# Mutating a minibinder against a Bacteroidaceae acyltransferase

The target was an acyltransferase from Bacteroidaceae.

Target sequence: MKVYEKGTIRIERNTEFASGCDFQVHGKGCLSIGEATYFNKYCMISAHQSIRIGGHCMFGPGVKIFDNNHMFSKAEGVSSKLTKGNIVIGNHCWIASDVIILKGAHIGDRCVVGAGCVISGEVPADTLVKQSQHLEYVPIYK

Starting binder sequence: MNRFERLARRFFDLLDEMLASGEIDIEQAAELAYMFMNAESYFIRNGIDPNSEEAERLFWQMIEEELS

Structure prediction before any mutation:
């Protein structure tokens, strides 16, 4: 885990992380993780403002949690300036494999977020979030 | 980490695997996840120590029945 500048990280007891997890706190950002929460392999967290995660949560492999995004302009391309939004994840959640949680997301207690979902808004407590994927099969030749 | 917490980790690893392989769909996986999320309260209400071998055996029995 890496803390840059004056950021803070608080991890409660019995919370564990599998191999390949990369948790970073930048600037004056804060990362808080409750007790008995588990992160499977290759999860990433990048906190530039505030990410609060509850206790007794399970995170599947490859979950990514970012409270920031780079700004873009025609003059600069991808900028070092960031847009930010706090993230809150409640208690007793299961966030399945390869879910991406973006700035401003607010997930209530006892939620299940299906694999591959991208969350940027509010998810009420006791909710299953599933992604309805629509695939288009376009033949290369007629 | 206590027995119940280790059970949680093993169980959700299994759910991740079954979902990825297609053995279960997300609705089945969510039902199983909610069974675990309610398991500690269930054991306590029935006078069963959640950290006991009995609780773990009972939990796996409940899961096996749900999958059958």
């Amino acid at each position: 885990m890496k803390v840059y500048e004056k950021g803070t990280i608080r991890i409660e007891r019995n919370t564990e992380f599998a191999s390949g997890c990369d948790f970073q706190v930048h600037g004056k950002g804060c990362l808080s993780i409750g007790e008995a929460t588990y992160f499977n392999k290759y999860c990433m967290i990048s906190a530039h403002q505030s990410i609060r995660i509850g206790g007794h949560c399970m995170f599947g492999p490859g979950v990514k949690i970012f409270d920031n995004n780079h700004m873009f302009s025609k003059a600069e391309g991808v900028s070092s300036k960031l847009t930010k939004g706090n993230i809150v994840i409640g208690n007793h959640c299961w966030i399945a494999s390869d879910v991406i949680i973006l700035k401003g997301a607010h997930i209530g207690d006892r939620c299940v977020v299906g694999a591959g979902c991208v969350i940027s808004g509010e998810v009420p407590a006791d909710t299953l979030v599933k992604q309805s994927q629509h695939l288009e099969y376009v033949p290369i030749y007629k | 980490m206590n027995r119940f917490e280790r059970l949680a980790r093993r169980f959700f690893d299994l759910l991740d695997e079954m979902l990825a392989s297609g053995e279960i769909d997300i609705e089945q996986a969510a039902e199983l996840a909610y069974m675990f999320m309610n398991a500690e309260s269930y054991f306590i209400r029935n006078g069963i120590d959640p950290n006991s071998e009995e609780a773990e055996r009972l939990f796996w029995q409940m899961i096996e029945e749900e999958l059958s």

All structures and binding outcomes described here were computed, and none was measured in an assay.

## Step 1: D13T

Binder D13, in helix 1, hydrogen-bonded to target N40. When we introduced D13T, what we saw was tighter predicted binding, and the variant became the baseline. The threonine only grazed target Y38 and N40, while binder D16 gained contact with target W94. The bond to N40 was evidently dispensable, and removing a charge may have helped helix 1 settle.

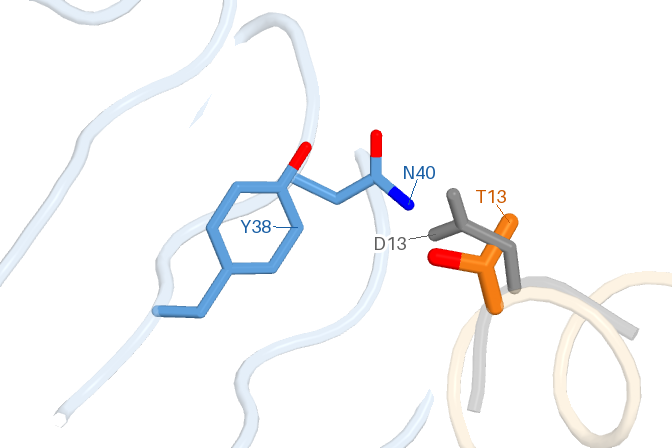
D13T beside target Y38 and N40, with the old side chain gray, the new one orange and target residues blue. In every panel, a dashed line is a polar contact in that particular model; some don't hold up in repeat predictions, and the text doesn't count them.

## Step 2: R9L + F12Q + L15K + Y34Q

In helix 1, R9 formed a salt bridge with target E16 and touched Y38, F12 lay against target M58 and W94, and L15 also met W94. In helix 2, Y34 touched target V112 and hydrogen-bonded to the backbone of R110 and T127.

For this variant, the interface was predicted to bind far worse, and the baseline stayed. No reliable bound structure emerged. Losing a salt bridge while making hydrophobic contacts polar was a plausible cause.

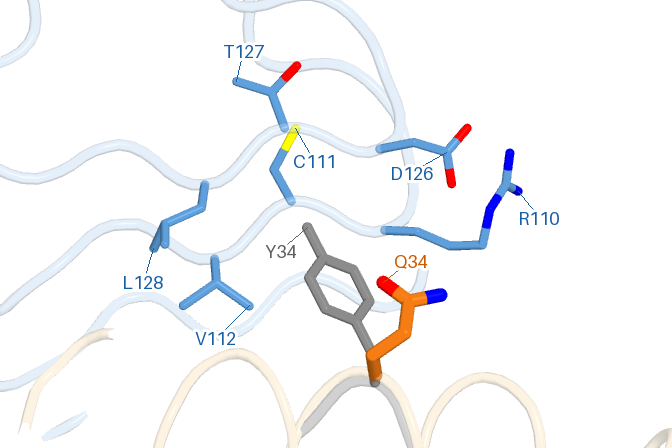
Y34Q, laid onto the earlier design's pose, near target R110, V112 and T127.

## Step 3: I26Q

Binder I26, in helix 2, rested against target G114, L128 and K130. Computationally, the binder carrying I26Q bound unfavorably compared with the baseline, which was kept. Glutamine hydrogen-bonded to the backbone of target A115 but lost L128. The new bond apparently did not repay the lost hydrophobic contact.

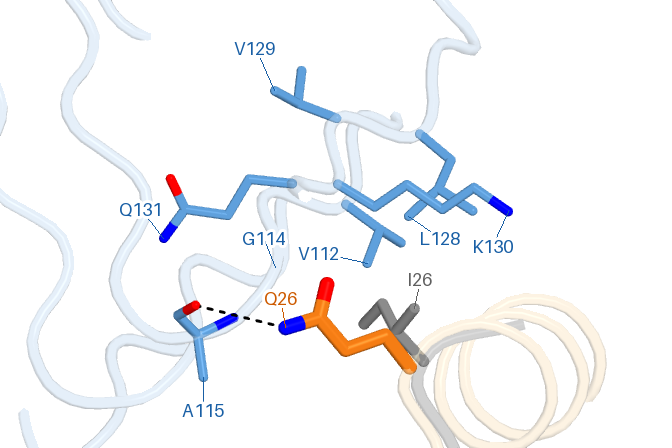
I26Q near target G114, A115, L128 and K130.

## Step 4: E27D + M37F + N38D

In helix 2, E27 formed a salt bridge with target K130, M37 touched target C93 and R110, and N38 had no stable partner. These mutations probably left the binder holding the target more tightly, as modelled, and all were carried forward.

D27 kept the salt bridge, D38 remained unpaired, and F37 extended its contacts to target H92 and V112. Binder D16 also gained a hydrogen bond to target S97. The broad aromatic ring was an appealing explanation, but it was never tested alone.

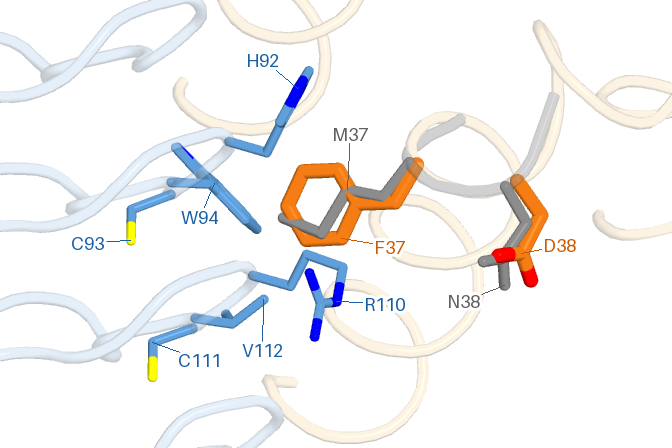
M37F + N38D near target H92, C93, R110 and V112.

## Step 5: M1N + R9H + L15M + F37Q

Binder M1, in the opening loop, brushed target N14 and E16. R9 paired with target E16, L15 touched target W94, and F37 covered target H92, C93, R110 and V112. The predicted verdict was a large setback, so the baseline stood.

N1 made no steady contact, and M15 still met W94. H9 touched E16 without a salt bridge, while Q37 traded the ring's packing for a hydrogen bond to the H92 backbone. Binder Y34 also lost its bond to the R110 backbone. Any of these losses could have contributed.

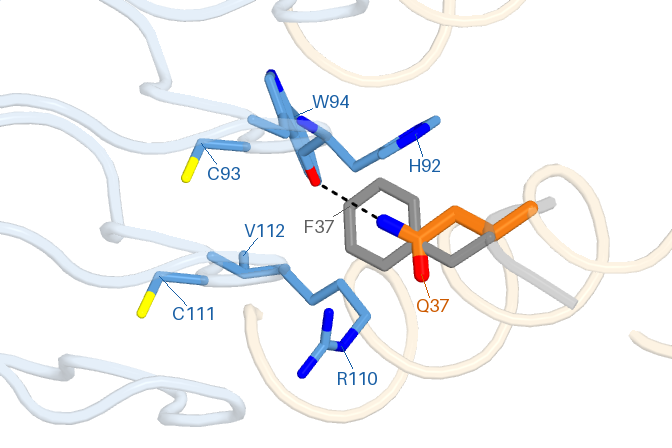
F37Q near target H92, C93, R110 and V112.

## Step 6: A30M

Binder A30, in helix 2, sat against target L128. With A30M introduced, we saw looser predicted binding and kept the baseline. Methionine reached target V112 as well as L128, so lost contact did not explain the result. A long side chain may have been awkward where the helix lay close to the target.

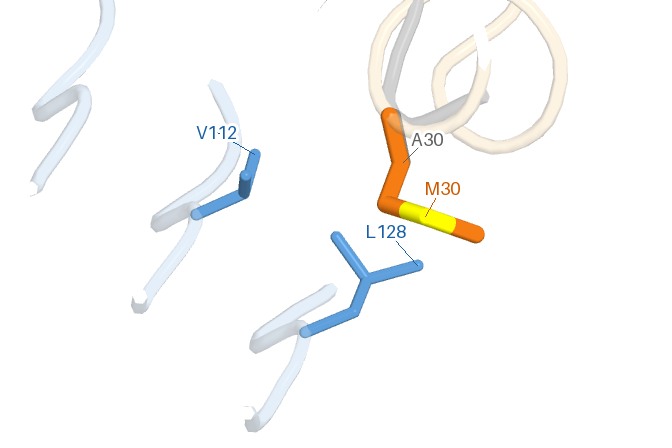
A30M beside target V112 and L128.

## Step 7: M1W + L15M + D16N

Binder M1 lightly touched target N14 and E16, and L15 met target W94. D16, in helix 1, lay against target P61 and W94 and hydrogen-bonded to W94 and S97. This variant's modelled interface bound far worse, and it was dropped.

W1 added contacts, including a hydrogen bond to target E16, and M15 retained W94. N16 kept the bond to W94 but not to S97. Neutral asparagine may have been a weaker acceptor than aspartate, though the mutations' effects could not be separated.

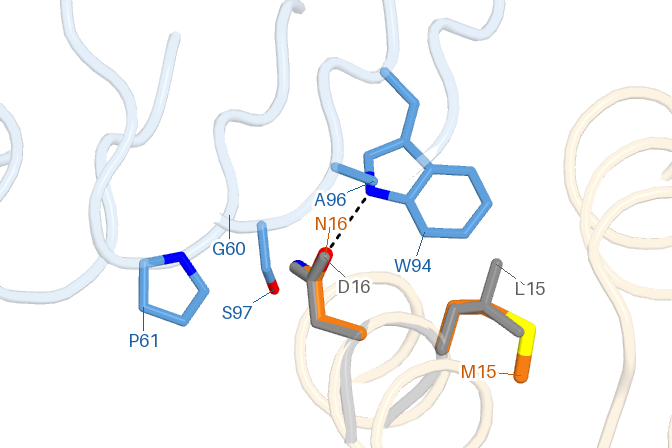
D16N + L15M near target P61, W94 and S97.

## Step 8: E5D + E23A + I24V

Binder E5, in helix 1, hydrogen-bonded to target N14 and touched A36. Loop residues E23 and I24 had no steady target contact. Computationally, the variant bound comparably to the baseline, which remained in place.

D5 merely skimmed target N14, A36 and H56, and the loop stayed uninvolved. Binder D16 lost its bond to target S97, suggesting that neither this bond nor the one to N14 was essential.

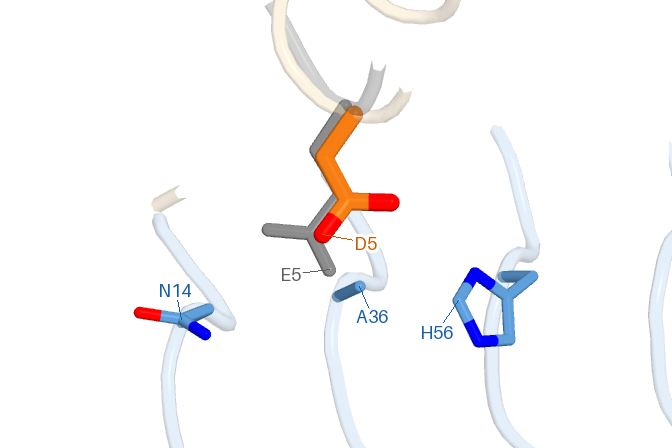
E5D near target N14, A36 and H56.

## Step 9: D16M

In the baseline, binder D16 touched target P61 and hydrogen-bonded to W94 and S97. By prediction, D16M left the binder holding the target far less tightly, and it was not retained.

Methionine kept only P61. Because this mutation came alone, it showed that position 16 mattered. The S97 bond had seemed expendable, so the likelier loss was the interaction with W94, whose indole NH can donate a hydrogen bond to a carboxylate.

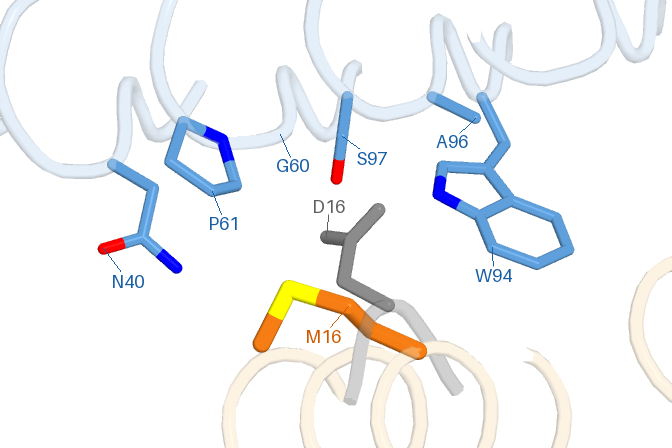
D16M near target P61, W94 and S97.

## Step 10: R9H + D27L + F37H

Binder R9 and D27 formed salt bridges with target E16 and K130, respectively, while F37 covered the patch from target H92 to V112. In summary, the prediction was a major setback, and the baseline was unchanged.

Both salt bridges vanished. H37 touched target H92 and bonded to its backbone but gave up C93, R110 and V112. The design probably suffered from losing charge pairing and hydrophobic coverage together.

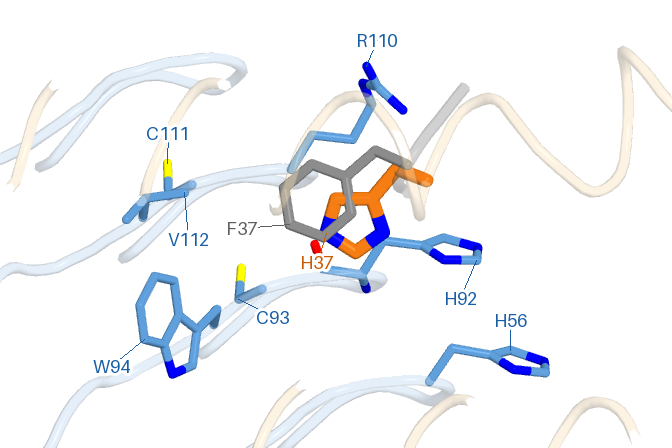
F37H near target H92, C93, R110 and V112.

## Step 11: W60L

Binder W60, in helix 3, had no lasting contact with the target. When we introduced W60L, predicted binding held steady, and the baseline was kept. Leucine made no contact either, consistent with a position outside the interface. The bond from binder D16 to target S97 again disappeared without apparent cost.

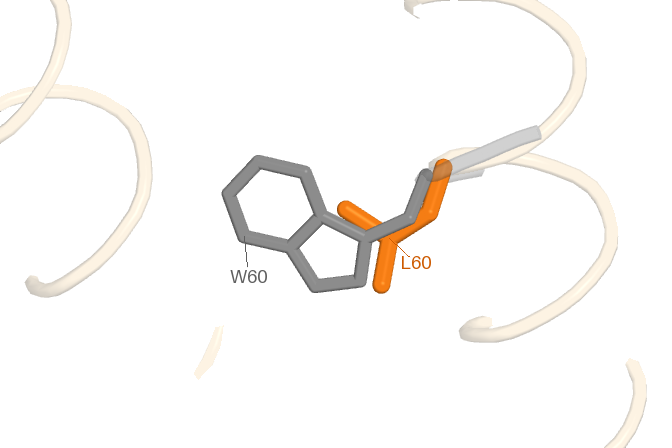
W60L, with no target residue close enough to be drawn.

## Step 12: F12I + D16S + L19R

Binder F12, D16 and L19, all in helix 1, converged on target W94, with F12 also touching M58 and D16 touching P61. For this variant, predicted binding was much worse, so the baseline stayed.

The complex could not be modelled with confidence. A smaller hydrophobe, a shorter polar group and a new positive charge together probably dismantled the pocket around the tryptophan.

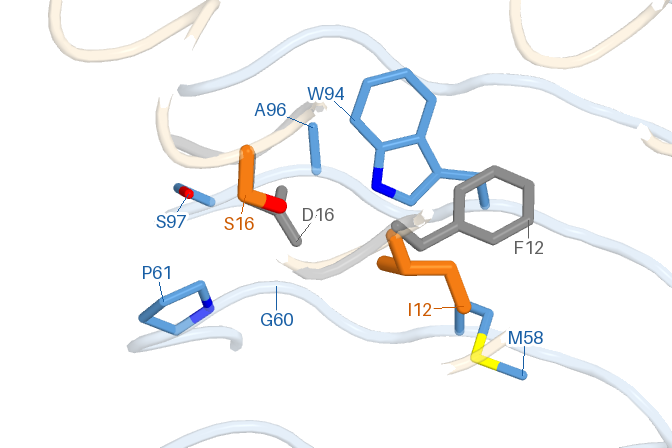
D16S + F12I, laid onto the earlier design's pose, near target M58, P61 and W94.

## Step 13: F4H + E5D + I24V + W60L

Of these binder residues, only E5 steadily engaged the target, at N14 and A36. F4 in helix 1, I24 in the loop and W60 in helix 3 did not. Computationally, the variant bound favorably compared with the baseline and replaced it.

D5 now hydrogen-bonded to target H56, the other new residues stayed out of contact, and binder D16 lost its bond to target S97. The H56 bond may have helped, but E5D, I24V and W60L had all appeared in neutral variants, and F4H was never isolated. The contacts did not fully explain the gain.

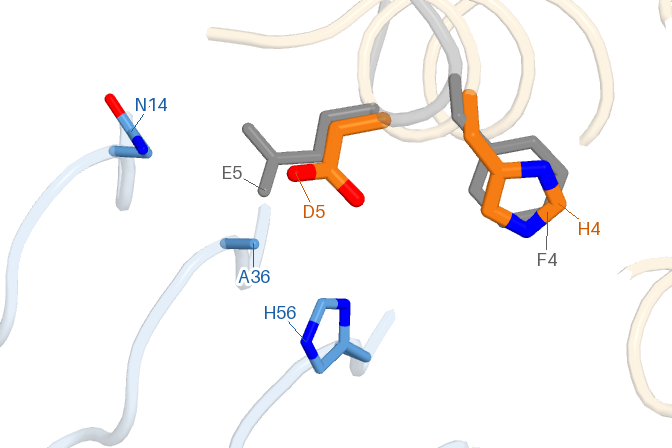
E5D + F4H near target N14, A36 and H56.

## Step 14: L15W + D16E + D38S

Binder L15 and D16 both met target W94, and in the new baseline D38 formed a salt bridge with target R110. These mutations were predicted to leave the binder attached far less tightly, and none was kept.

S38 lost the salt bridge, while the binder's W15 and E16 preserved their predecessors' contacts. The missing charge pair may have mattered, as may the difficulty of fitting longer side chains around W94.

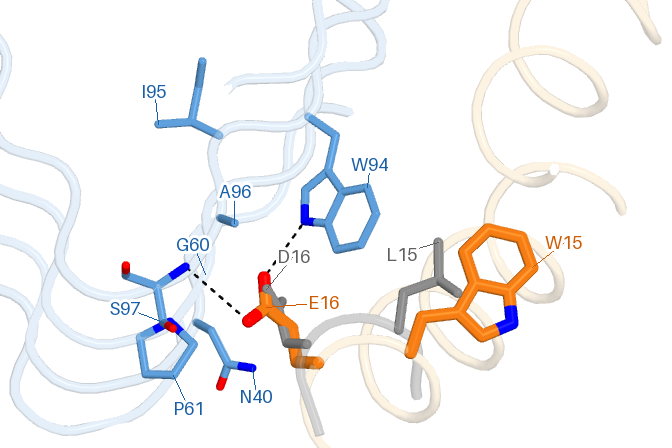
D16E + L15W near target P61, W94 and S97.

## Step 15: A20G + N46R + L58Q + E65D

Binder A20 in helix 1, N46 in helix 2, and L58 and E65 in helix 3 all lacked steady target contacts. The computed result amounted to a neutral change, and the baseline stood. The replacements made no steady contacts either, which probably explained the tolerance.

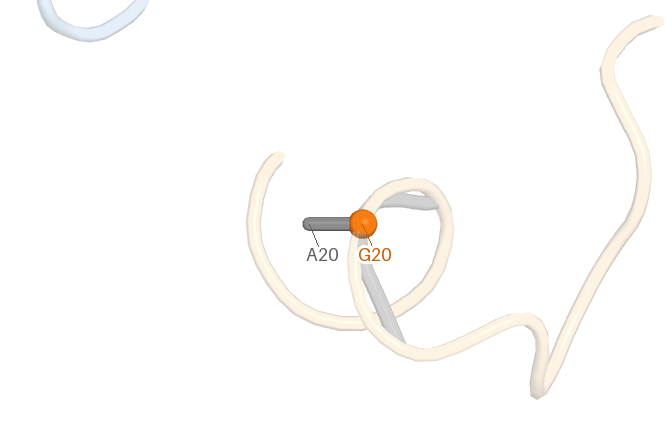
A20G, with no target residue near enough to be shown.

## Step 16: R9K + F12W + D16N + D27S

Binder R9 and D27 paired with target E16 and K130, while F12 and D16 flanked target W94. On introducing these mutations, we saw much looser predicted binding and retained the baseline.

K9 kept its salt bridge but lost target Y38, and S27 offered K130 only a hydrogen bond. W12 still met target M58 and W94, but N16 lost its bond to W94 and its contact with P61. Binder I26 also left target L128. These shifts suggested that the binder had been reseated, perhaps by the larger ring.

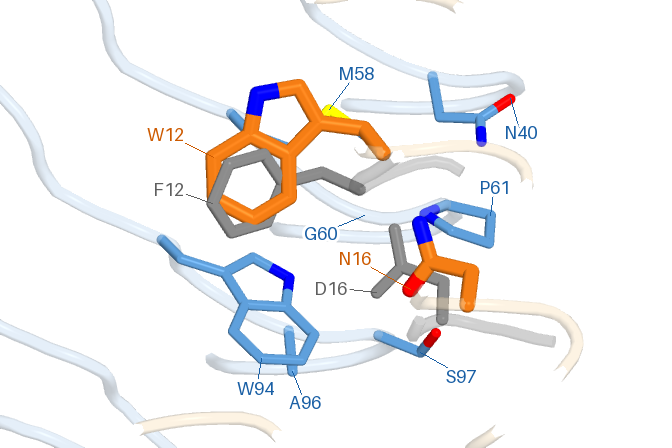
D16N + F12W near target M58, P61 and W94.

## Step 17: T13R + D16K + D27N + F37K

Binder T13 grazed target Y38 and N40, D16 bonded to target W94, D27 paired with target K130, and F37 lay against a patch including target R110. The variant's interface was predicted to bind far worse, leaving the baseline intact.

No trustworthy binding arrangement was found. Removing acids and adding bases plausibly clashed with a surface bearing R110 and K130, and lysine could not accept the hydrogen bond from W94.

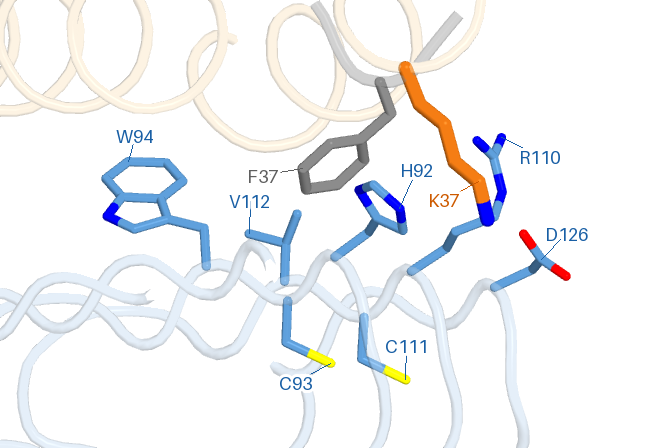
F37K, laid onto the earlier design's pose, near target H92, C93, R110 and V112.

## The final design

The best design came from step 13 and carried F4H + E5D + D13T + I24V + E27D + M37F + N38D + W60L. It was predicted to bind far better than the start, with a confidently modelled interface.

Final binder sequence: MNRHDRLARRFFTLLDEMLASGEVDIDQAAELAYMFFDAESYFIRNGIDPNSEEAERLFLQMIEEELS

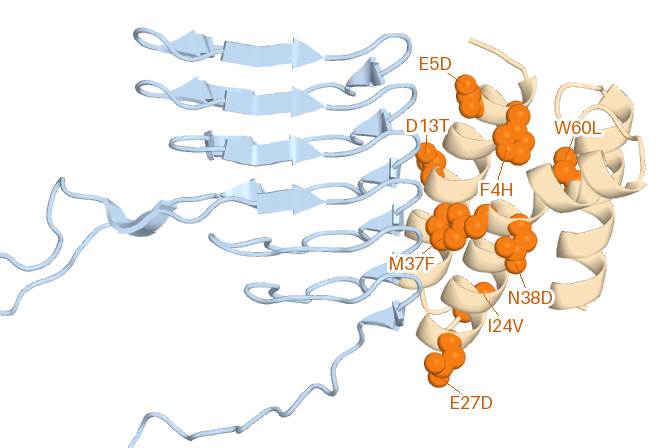
The final complex, with the target pale blue, the binder pale orange and side chains that differ from the start as orange spheres.

## What this target wanted from a binder

The predictions favored a hydrophobic pocket around target W94, built from binder F12, L15, L19, A29 and A33, with aspartate at position 16 accepting a hydrogen bond. Every variant that replaced D16 fared far worse, although only D16M tested the position alone.

Along helix 2, the predictions favored hydrophobic I26 and small A30 against target L128. The best design also set Y34 against target V112 and nearby backbone, and F37 across target H92, C93, R110 and V112. Complementary charges completed the interface: binder R9 with target E16, D27 with target K130, and D38 with target R110. Support for these rings and charges came only from combined mutations.

At the edge, threonine was preferred to aspartate at binder position 13, and D5 could reach target H56, while positions away from the interface were tolerant. The changes to avoid, by these predictions, were replacing D16, adding bulk at position 30, making hydrophobic contacts polar and stripping away salt bridges.